User: The target is a DUF4440 domain-containing protein: MTQAQELDIDAIKATISELENKRYTAIVDGDLDTFASCCHPNLVYTHSDGSRDTVDSYLNKVTSGFYVYHRIDHPTEDILVSGDTAIVVGEMNASITANGNEKELVNNSIAVWVKENDQWLLLAYQPTPRPSH

The starting binder is a nanobody: QVQLVESGGGLVQAGGSLRLSCAASGSISRIAIMGWYRQAPGKERELVAAIVIRGSITYYADSVKGRFTISRDNAKNTVYLQMNSLKPEDTAVYYCAAREKGRAPPYWGQGTQVTVSS

Predicted starting complex, target first:
């Protein structure tokens, strides 16, 4: 790996970290236009209970108040860059209300970002509940 | 600390139109989403329409899509519900609701009666 390639990868990781912060903050804030701007139109959004949404069906659930996110902590463990793909390996730990029920989420997570037309977009997201601890 | 004042309800014949208004005041800087719920006698309160205040995203219940339009005037801190092609099943008390960033329970208005006669 050349020195220029290392700098390019570091710049990509910084961009992806910023986008991860942006999408999570947008959901907590109810700034759904900003969240949508981060999303690939073919996004597969998986929830920790295994249910799935598209961008549109997820936004309907947040706009209607079916999902309300009170706090999200999303530490990043690693960002894997391969060509025009970046994979965020991390956690998603959240306090939410889902269908009127308060819940605490404690998840490992994978988020897949792809670069299209010089823009990084979230293509897939899947959390997995961690064991009781 | 958020006050919501609805207006525009009333009696209208089926096929008619009404426009509801909801003016928000008080500590409104954290309001992210506003909307309209309705409750008919003996039924649960249901979400009819909602709008992201600082954006373009809207939500409509299937039963009102194509007939109702939610809009906002941010300079007046007011949301509107234009209700066209009204049906007797639209008869309900309509409540304005405002949701703060990161909070589940909304602030509620007092409600305004809409009655659609056949």
């Amino acid at each position: 790996m050349t020195q220029a390639q290392e700098l390019d990868i570091d710049a990509i990781k910084a961009t992806i970290s910023e986008l991860e912060n942006k999408r999570y903050t947008a959901i907590v804030d109810g700034d759904l236009d900003t969240f949508a701007s981060c999303c690939h139109p073919n996004l597969v959004y998986t929830h920790s209970d295994g249910s799935r949404d598209t961008v549109d069906s997820y936004l309907n659930k947040v706009t209607s108040g079916f999902y309300v996110y009170h706090r999200i902590d999303h530490p990043t463990e690693d960002i894997l860059v391969s060509g025009d793909t970046a994979i965020v390996v991390g956690e998603m730990n959240a306090s939410i209300t889902a269908n009127g029920n308060e819940k605490e989420l404690v998840n490992n997570s994978i988020a897949v970002w792809v670069k299209e037309n010089d823009q990084w977009l979230l293509l897939a997201y899947q959390p997995t509940p961690r064991p009781s601890h | 600390q958020v006050q919501l004042v609805e207006s525009g309800g009333g009696l209208v014949q089926a096929g008619g139109s009404l426009r509801l208004s909801c003016a928000a005041s008080g500590s409104i800087s954290r309001i992210a989403i506003m909307g309209w719920y309705r409750q008919a006698p003996g039924k649960e309160r249901e979400l009819v329409a909602a709008i992201v205040i600082r954006g373009s995203i809207t939500y409509y219940a299937d039963s009102v899509k194509g007939r109702f339009t939610i809009s906002r005037d941010n300079a007046k801190n007011t949301v509107y519900l234009q209700m066209n092609s009204l049906k007797p099943e639209d008869t309900a008390v309509y409540y304005c609701a405002a949701r703060e960033k990161g909070r589940a329970p909304p602030y509620w208005g007092q409600g305004t009666q809409v009655t659609v006669s056949s």

How does it sit on the target?

Advisor: Every structure and binding verdict here comes from computation, not measurement. Numbering is sequential along each chain, without an antibody scheme.

In CDR2, V52 and I57 lie against target L32, S56 and I57 hydrogen-bond to target D33, and Y59 rests on the target's helical N60, T63 and S64. Framework L47 also meets that serine. In CDR3, R99 hydrogen-bonds to the backbone of target V62 and T63, K101 contacts target D29, G102 bonds through its backbone to target V28 and H70, and A104 sits against target V68 and T97.

User: What's the binding verdict on A32→G/G102→L/R103→N?

Advisor: Besides G102's bonds, A32 grazes target D29 and G30, and R103 grazes target V68 and H70. The prediction is unfavorable: far weaker binding than the parent sequence, meaning the best design so far. No reliable pose emerges, and no single edit can be blamed.

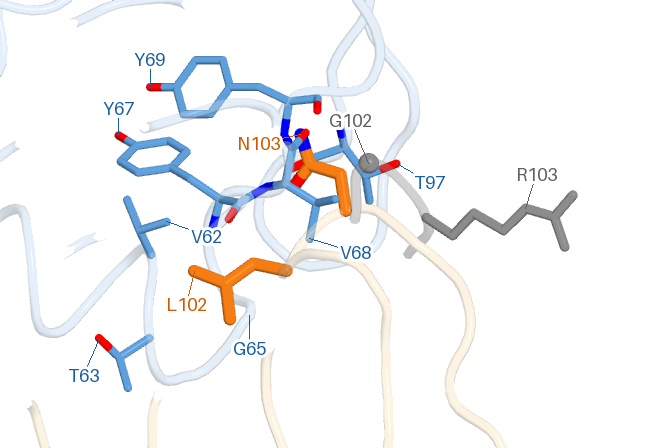
G102→L/R103→N overlaid on the parent's pose, with old side chains gray, new ones orange and target residues, including V68 and T97, blue. Dashes in these pictures mark polar contacts in a single prediction; the text counts only contacts that most of the models share.

User: Is G55→N/G102→S expected to enhance or reduce affinity?

Advisor: G55 lightly touches target D33, while G102 bonds to target V28 and H70. Affinity is expected to fall sharply, with no dependable pose. Either glycine may permit a backbone shape that other residues resist.

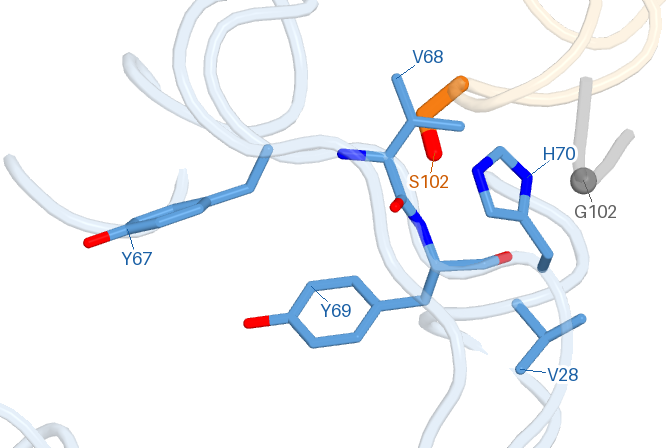
G102→S overlaid on the parent's pose, near target V28 and H70.

User: Summarize the binding consequence of A32→R.

Advisor: A32, in CDR1, skims target D29 and G30. Predicted binding is greatly reduced, and placement is uncertain. Despite the nearby acid, there may be too little room for arginine.

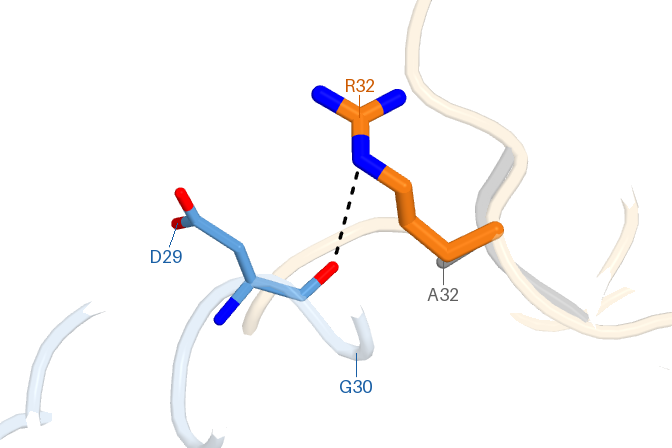
A32→R beside target D29 and G30.

User: What's the verdict on A50→H/V52→T/A104→T?

Advisor: A50 brushes target T63, V52 meets target L32, and A104 meets target V68 and T97. The mutant is unfavorable, with far weaker predicted binding and no trustworthy pose. Added bulk or polarity could disturb these contacts.

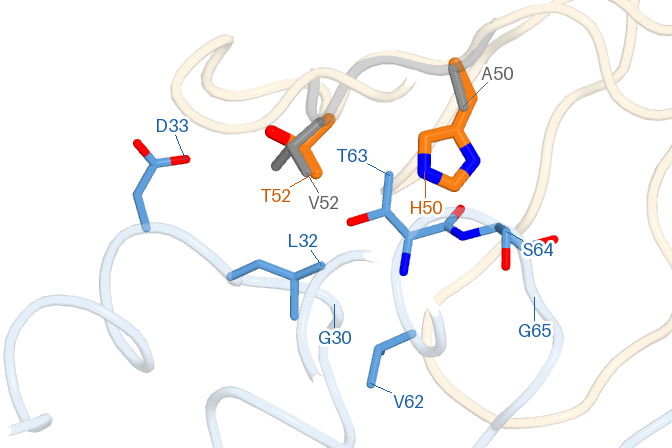
A50→H/V52→T overlaid on the parent's pose, near target L32 and T63.

User: Should S56→A/G102→L raise or lower affinity?

Advisor: S56 bonds to target D33, and G102 to target V28 and H70. Expected affinity is much lower, without a settled pose. Alanine removes a bonding hydroxyl, though the leucine could also be responsible.

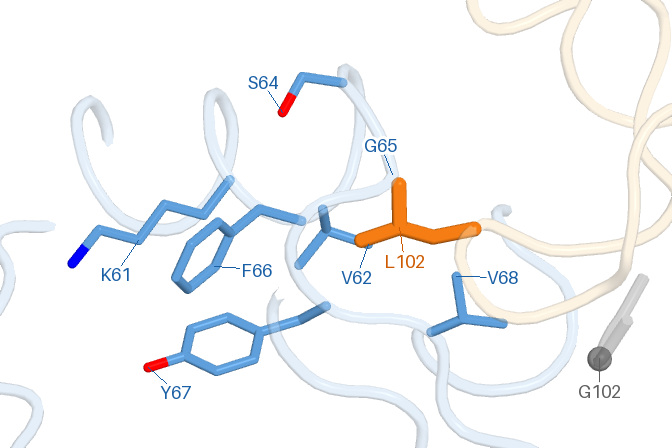
G102→L overlaid on the parent's pose, near target V62 and V68.

User: Sum up G55→L/G102→P.

Advisor: These glycines lie by target D33 and by target V28 and H70, respectively. Modeled binding is greatly reduced, with no clear placement. Both edits restrict the backbone, and proline also lacks an amide hydrogen, so either loop may be distorted.

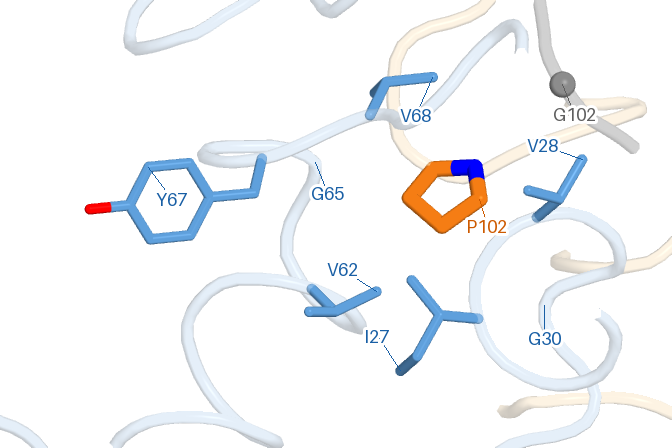
G102→P overlaid on the parent's pose, near target V28 and V68.

User: What's the verdict on G55→N alone?

Advisor: G55 only grazes target D33. The prediction is unfavorable: far weaker binding and no reliable pose. This edit suffices on its own, perhaps because glycine allows the turn that presents binder S56 and I57.

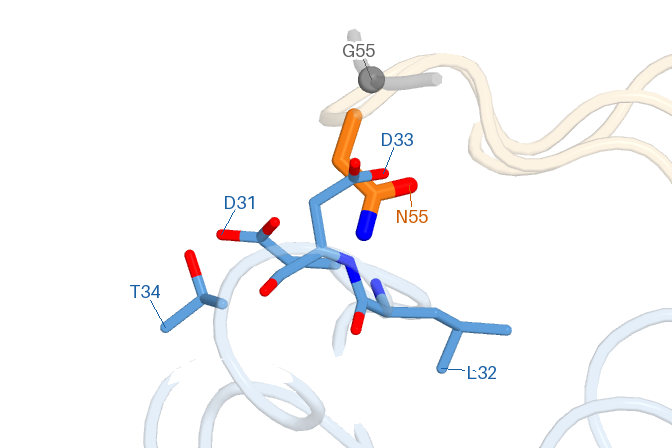
G55→N overlaid on the parent's pose, near target D31 and D33.

User: Is I33→F/P105→T expected to enhance or reduce affinity?

Advisor: I33, in CDR1, just reaches target G30, V62 and T63, while P105, in CDR3, has no lasting contact. The pair is expected to enhance affinity, and this mutant becomes the parent sequence.

F33 settles against target G30, L32, V62 and T63, while T105 makes no steady contact. Binder K101 gains a salt bridge to target D29, and G102 loses its bond to target V28. The larger ring plausibly fills a hydrophobic patch, although neither edit is tested alone.

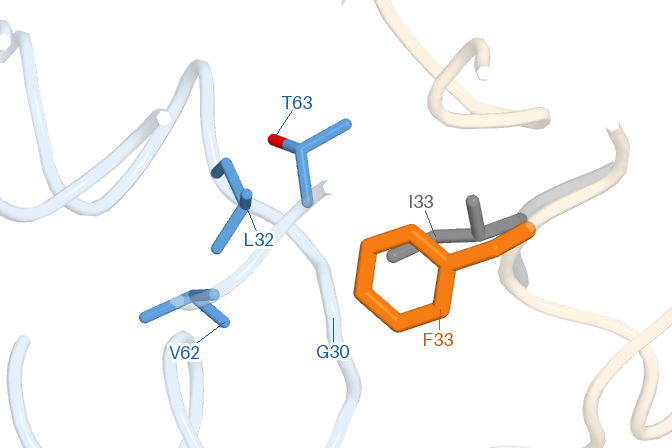
I33→F with target G30, L32, V62 and T63.

User: Summarize the consequence of G55→L/I57→V/G102→L.

Advisor: G55 borders target D33, I57 contacts target L32 and D33, and G102 still bonds to target H70. Predicted binding drops steeply, leaving no credible pose. Losing both glycines may explain this, so valine's effect is unknown.

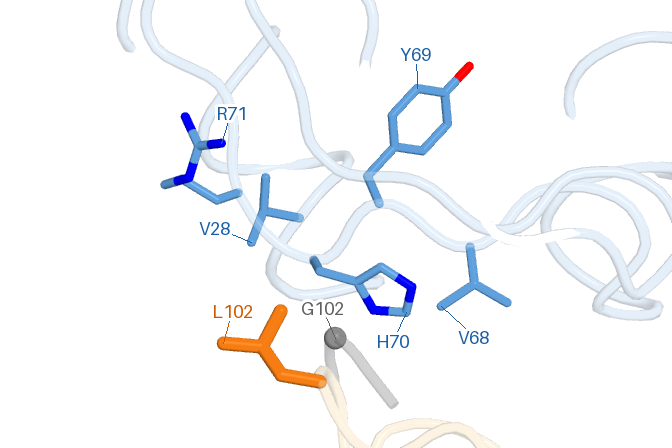
G102→L overlaid on the parent's pose, near target V28 and H70.

User: What's the verdict on G55→T/R99→K?

Advisor: G55 skims target D33, and R99 bonds to the backbone of target V62 and T63. Computed binding is far weaker, with placement unresolved. Lysine keeps the charge but may miss arginine's bonds, and replacing G55 is already suspect.

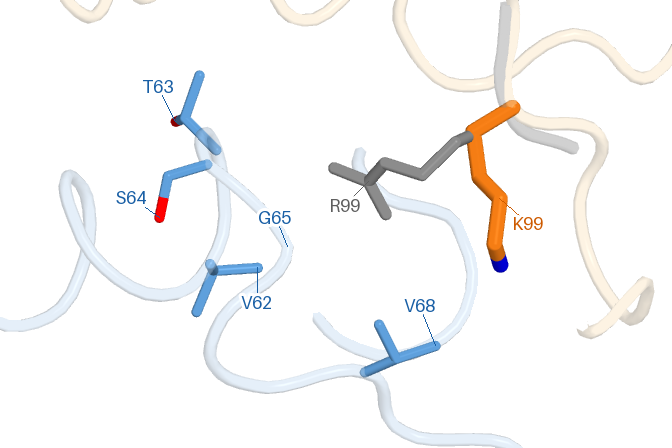
R99→K overlaid on the parent's pose, near target V62 and T63.

User: Should A32→K/G55→K/A104→S raise or lower affinity?

Advisor: A32 and G55 graze the target around D29 and D33, while A104 rests on target V68 and T97. Expected affinity is far lower, without a dependable pose. A long side chain at binder position 32 and the loss of G55 both echo earlier setbacks, obscuring serine's role.

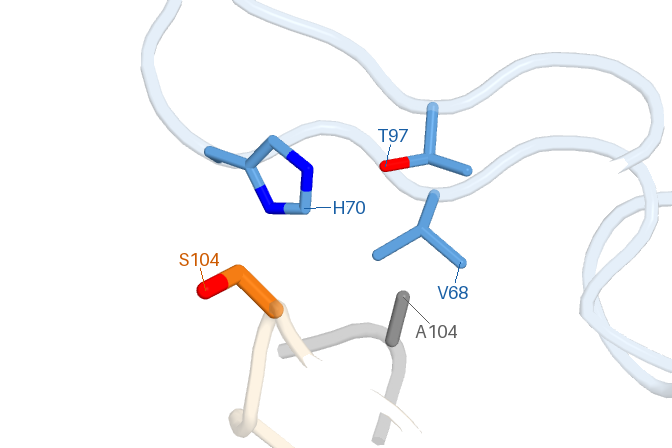
A104→S with target V68, H70 and T97.

User: Sum up S56→A/G102→H/A104→K.

Advisor: S56 bonds to target D33, G102 bonds to target H70, and A104 meets target V68 and T97. Modeled binding is greatly reduced, and no firm pose emerges. The mutant may lose a CDR2 hydrogen bond while crowding CDR3.

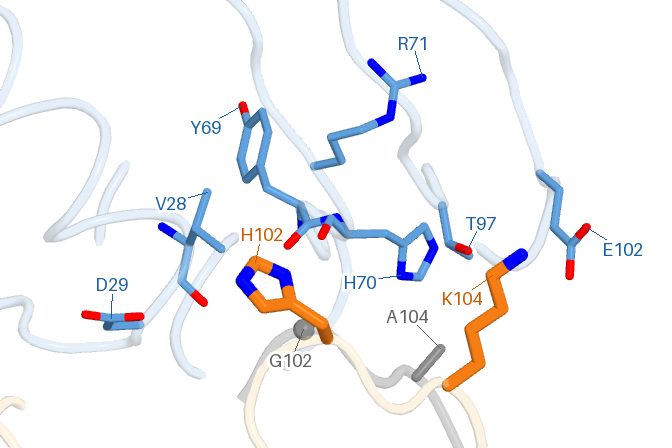
G102→H/A104→K overlaid on the parent's pose, near target H70 and T97.

User: What's the verdict on F33→Y/S56→R/R103→G?

Advisor: F33 covers target G30, L32, V62 and T63, S56 bonds to target D33, and R103 brushes target V68 and H70. The prediction is strongly unfavorable, with no reliable placement. Burying tyrosine's hydroxyl, losing serine's or loosening CDR3 could each contribute.

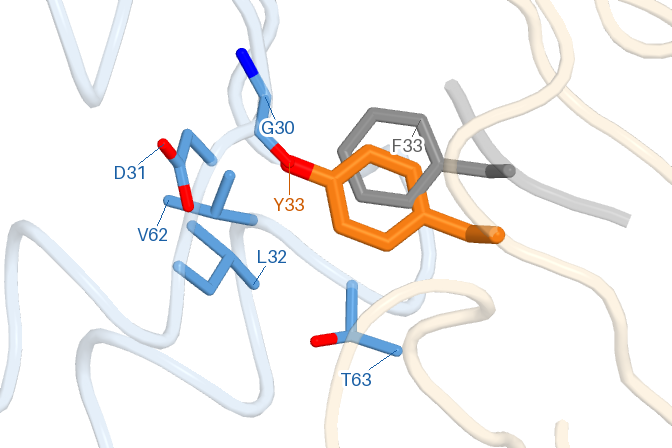
F33→Y with target G30, L32, V62 and T63.

User: Is I57→F expected to enhance or reduce affinity?

Advisor: I57 lies against target L32 and D33, with a backbone bond to the latter. The edit is expected to be enhancing and joins the parent sequence.

F57 loses that bond but keeps both neighbors and reaches target A36 and L59. Binder A50 now presses on target T63, while F33 eases off target L32. Broader hydrophobic contact with the helices probably outweighs the losses.

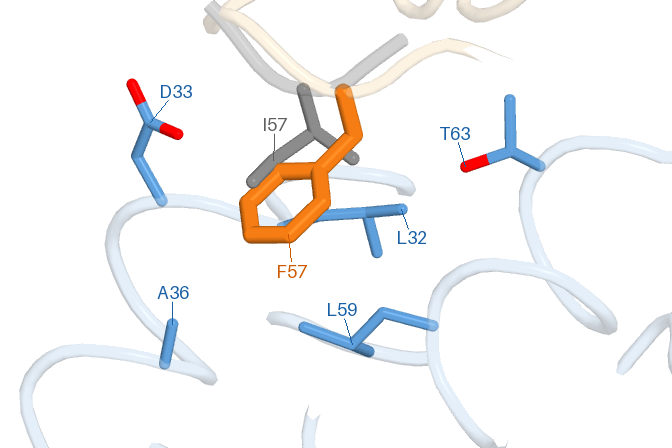
I57→F with target L32, D33, A36 and L59.

User: Summarize the consequence of T58→A/R103→S.

Advisor: T58 skims target N60 and T63, and R103 skims target V68 and H70. Predicted binding is essentially unaltered, so the parent sequence stays. The replacements keep the same faint contacts, suggesting neither side chain contributes much.

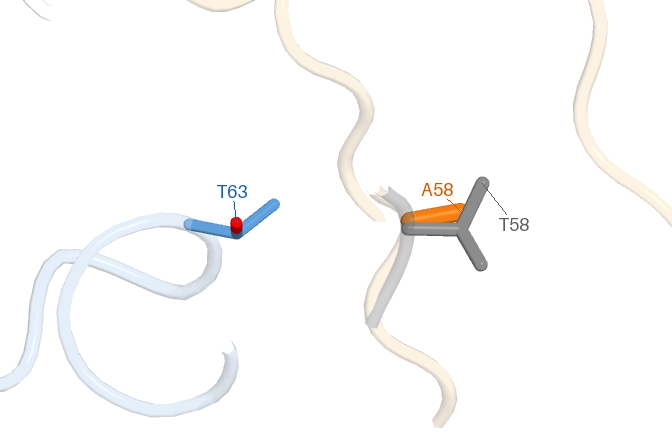
T58→A beside target T63.

User: What's the verdict on K101→R/A104→P?

Advisor: K101 forms a salt bridge with target D29, and A104 meets target V68 and T97. The prediction is unfavorable: weaker binding. R101 keeps the bridge, and P104 keeps both neighbors while adding target H70, so the contacts don't explain the decline.

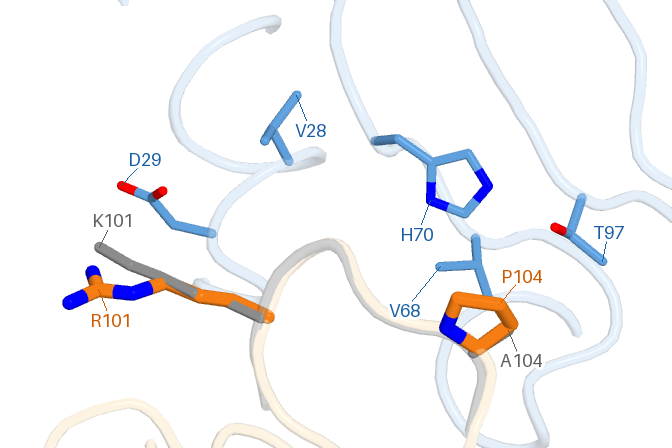
K101→R/A104→P with target D29, V68, H70 and T97.

User: Should V52→L/T58→Q/R99→S raise or lower affinity?

Advisor: V52 meets target L32, T58 grazes target N60 and T63, and in this parent R99 only brushes target V62 through G65 and V68. Expected affinity is much lower, with no convincing pose. Leucine might crowd the neighboring rings, or arginine may matter more than its light contacts suggest.

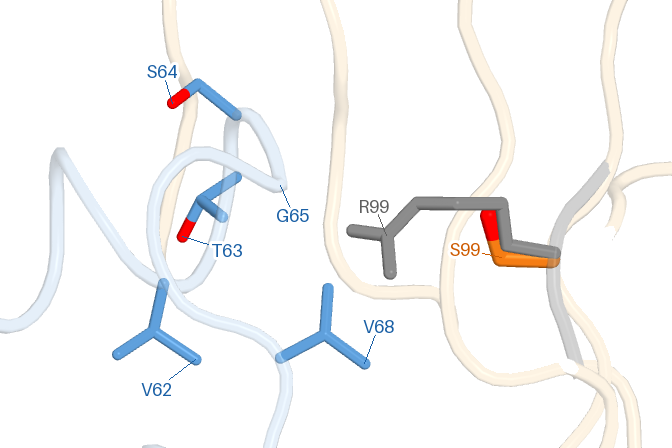
R99→S overlaid on the parent's pose, near target V62 and T63.

User: Sum up V52→S/R54→K/R103→S.

Advisor: V52 rests on target L32, R54 bonds to the backbone of target D29, and R103 grazes target V68 and H70. Predicted binding is enhanced, and all three edits enter the parent sequence.

K54 forms a salt bridge with target D31, S52 just touches target T63, and S103 stays peripheral. Binder F33 regains target L32, G102 recovers its bond to target V28, and T58 gains a backbone bond to target N60. Meanwhile S56 loses its backbone bond to target D33, and F57 leaves target A36. The new charge pair and a smaller residue at position 52 may improve the fit, but their effects aren't separated.

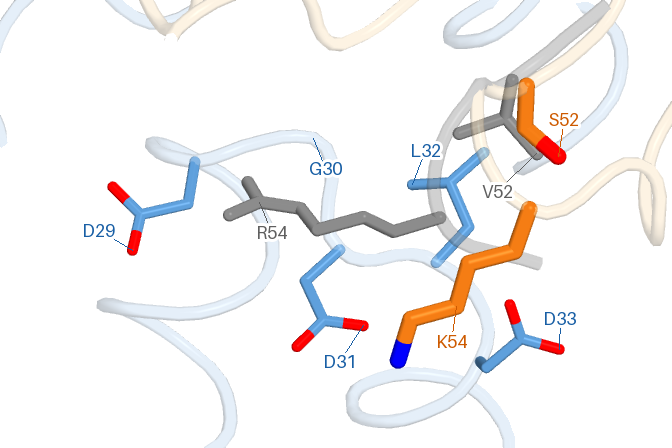
V52→S/R54→K with target D29, D31 and L32.

User: Which design is best overall?

Advisor: The one carrying I33→F/V52→S/R54→K/I57→F/R103→S/P105→T has a confidently modeled interface and far stronger predicted binding than the start.

Its sequence is: QVQLVESGGGLVQAGGSLRLSCAASGSISRIAFMGWYRQAPGKERELVAAISIKGSFTYYADSVKGRFTISRDNAKNTVYLQMNSLKPEDTAVYYCAAREKGSATPYWGQGTQVTVSS

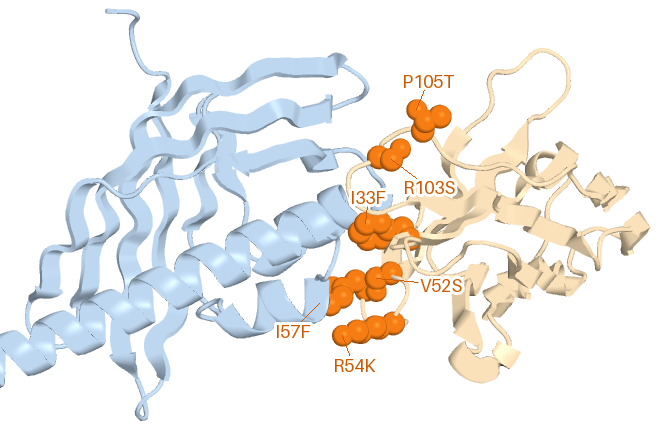
The final complex, with the target pale blue, the binder pale orange and side chains changed from the start as orange spheres.

User: What does this target want from a binder?

Advisor: The predictions favor phenylalanines at binder positions 33 and 57, covering the patch around target L32, L59 and V62, with the cleanest evidence for 57. Around them, they favor lysines at 54 and 101 facing target D31 and D29, and serine at 56 bonding to target D33. In CDR3, the favored design keeps R99 for the backbone of target V62 and T63, G102 for target V28 and H70, and a small A104 against target V68 and T97.

They argue most directly against arginine at binder position 32 and asparagine at 55. Every mutant replacing G55, S56, R99, G102 or A104 has weaker predicted binding, so these are best preserved, although the last four change only alongside other edits.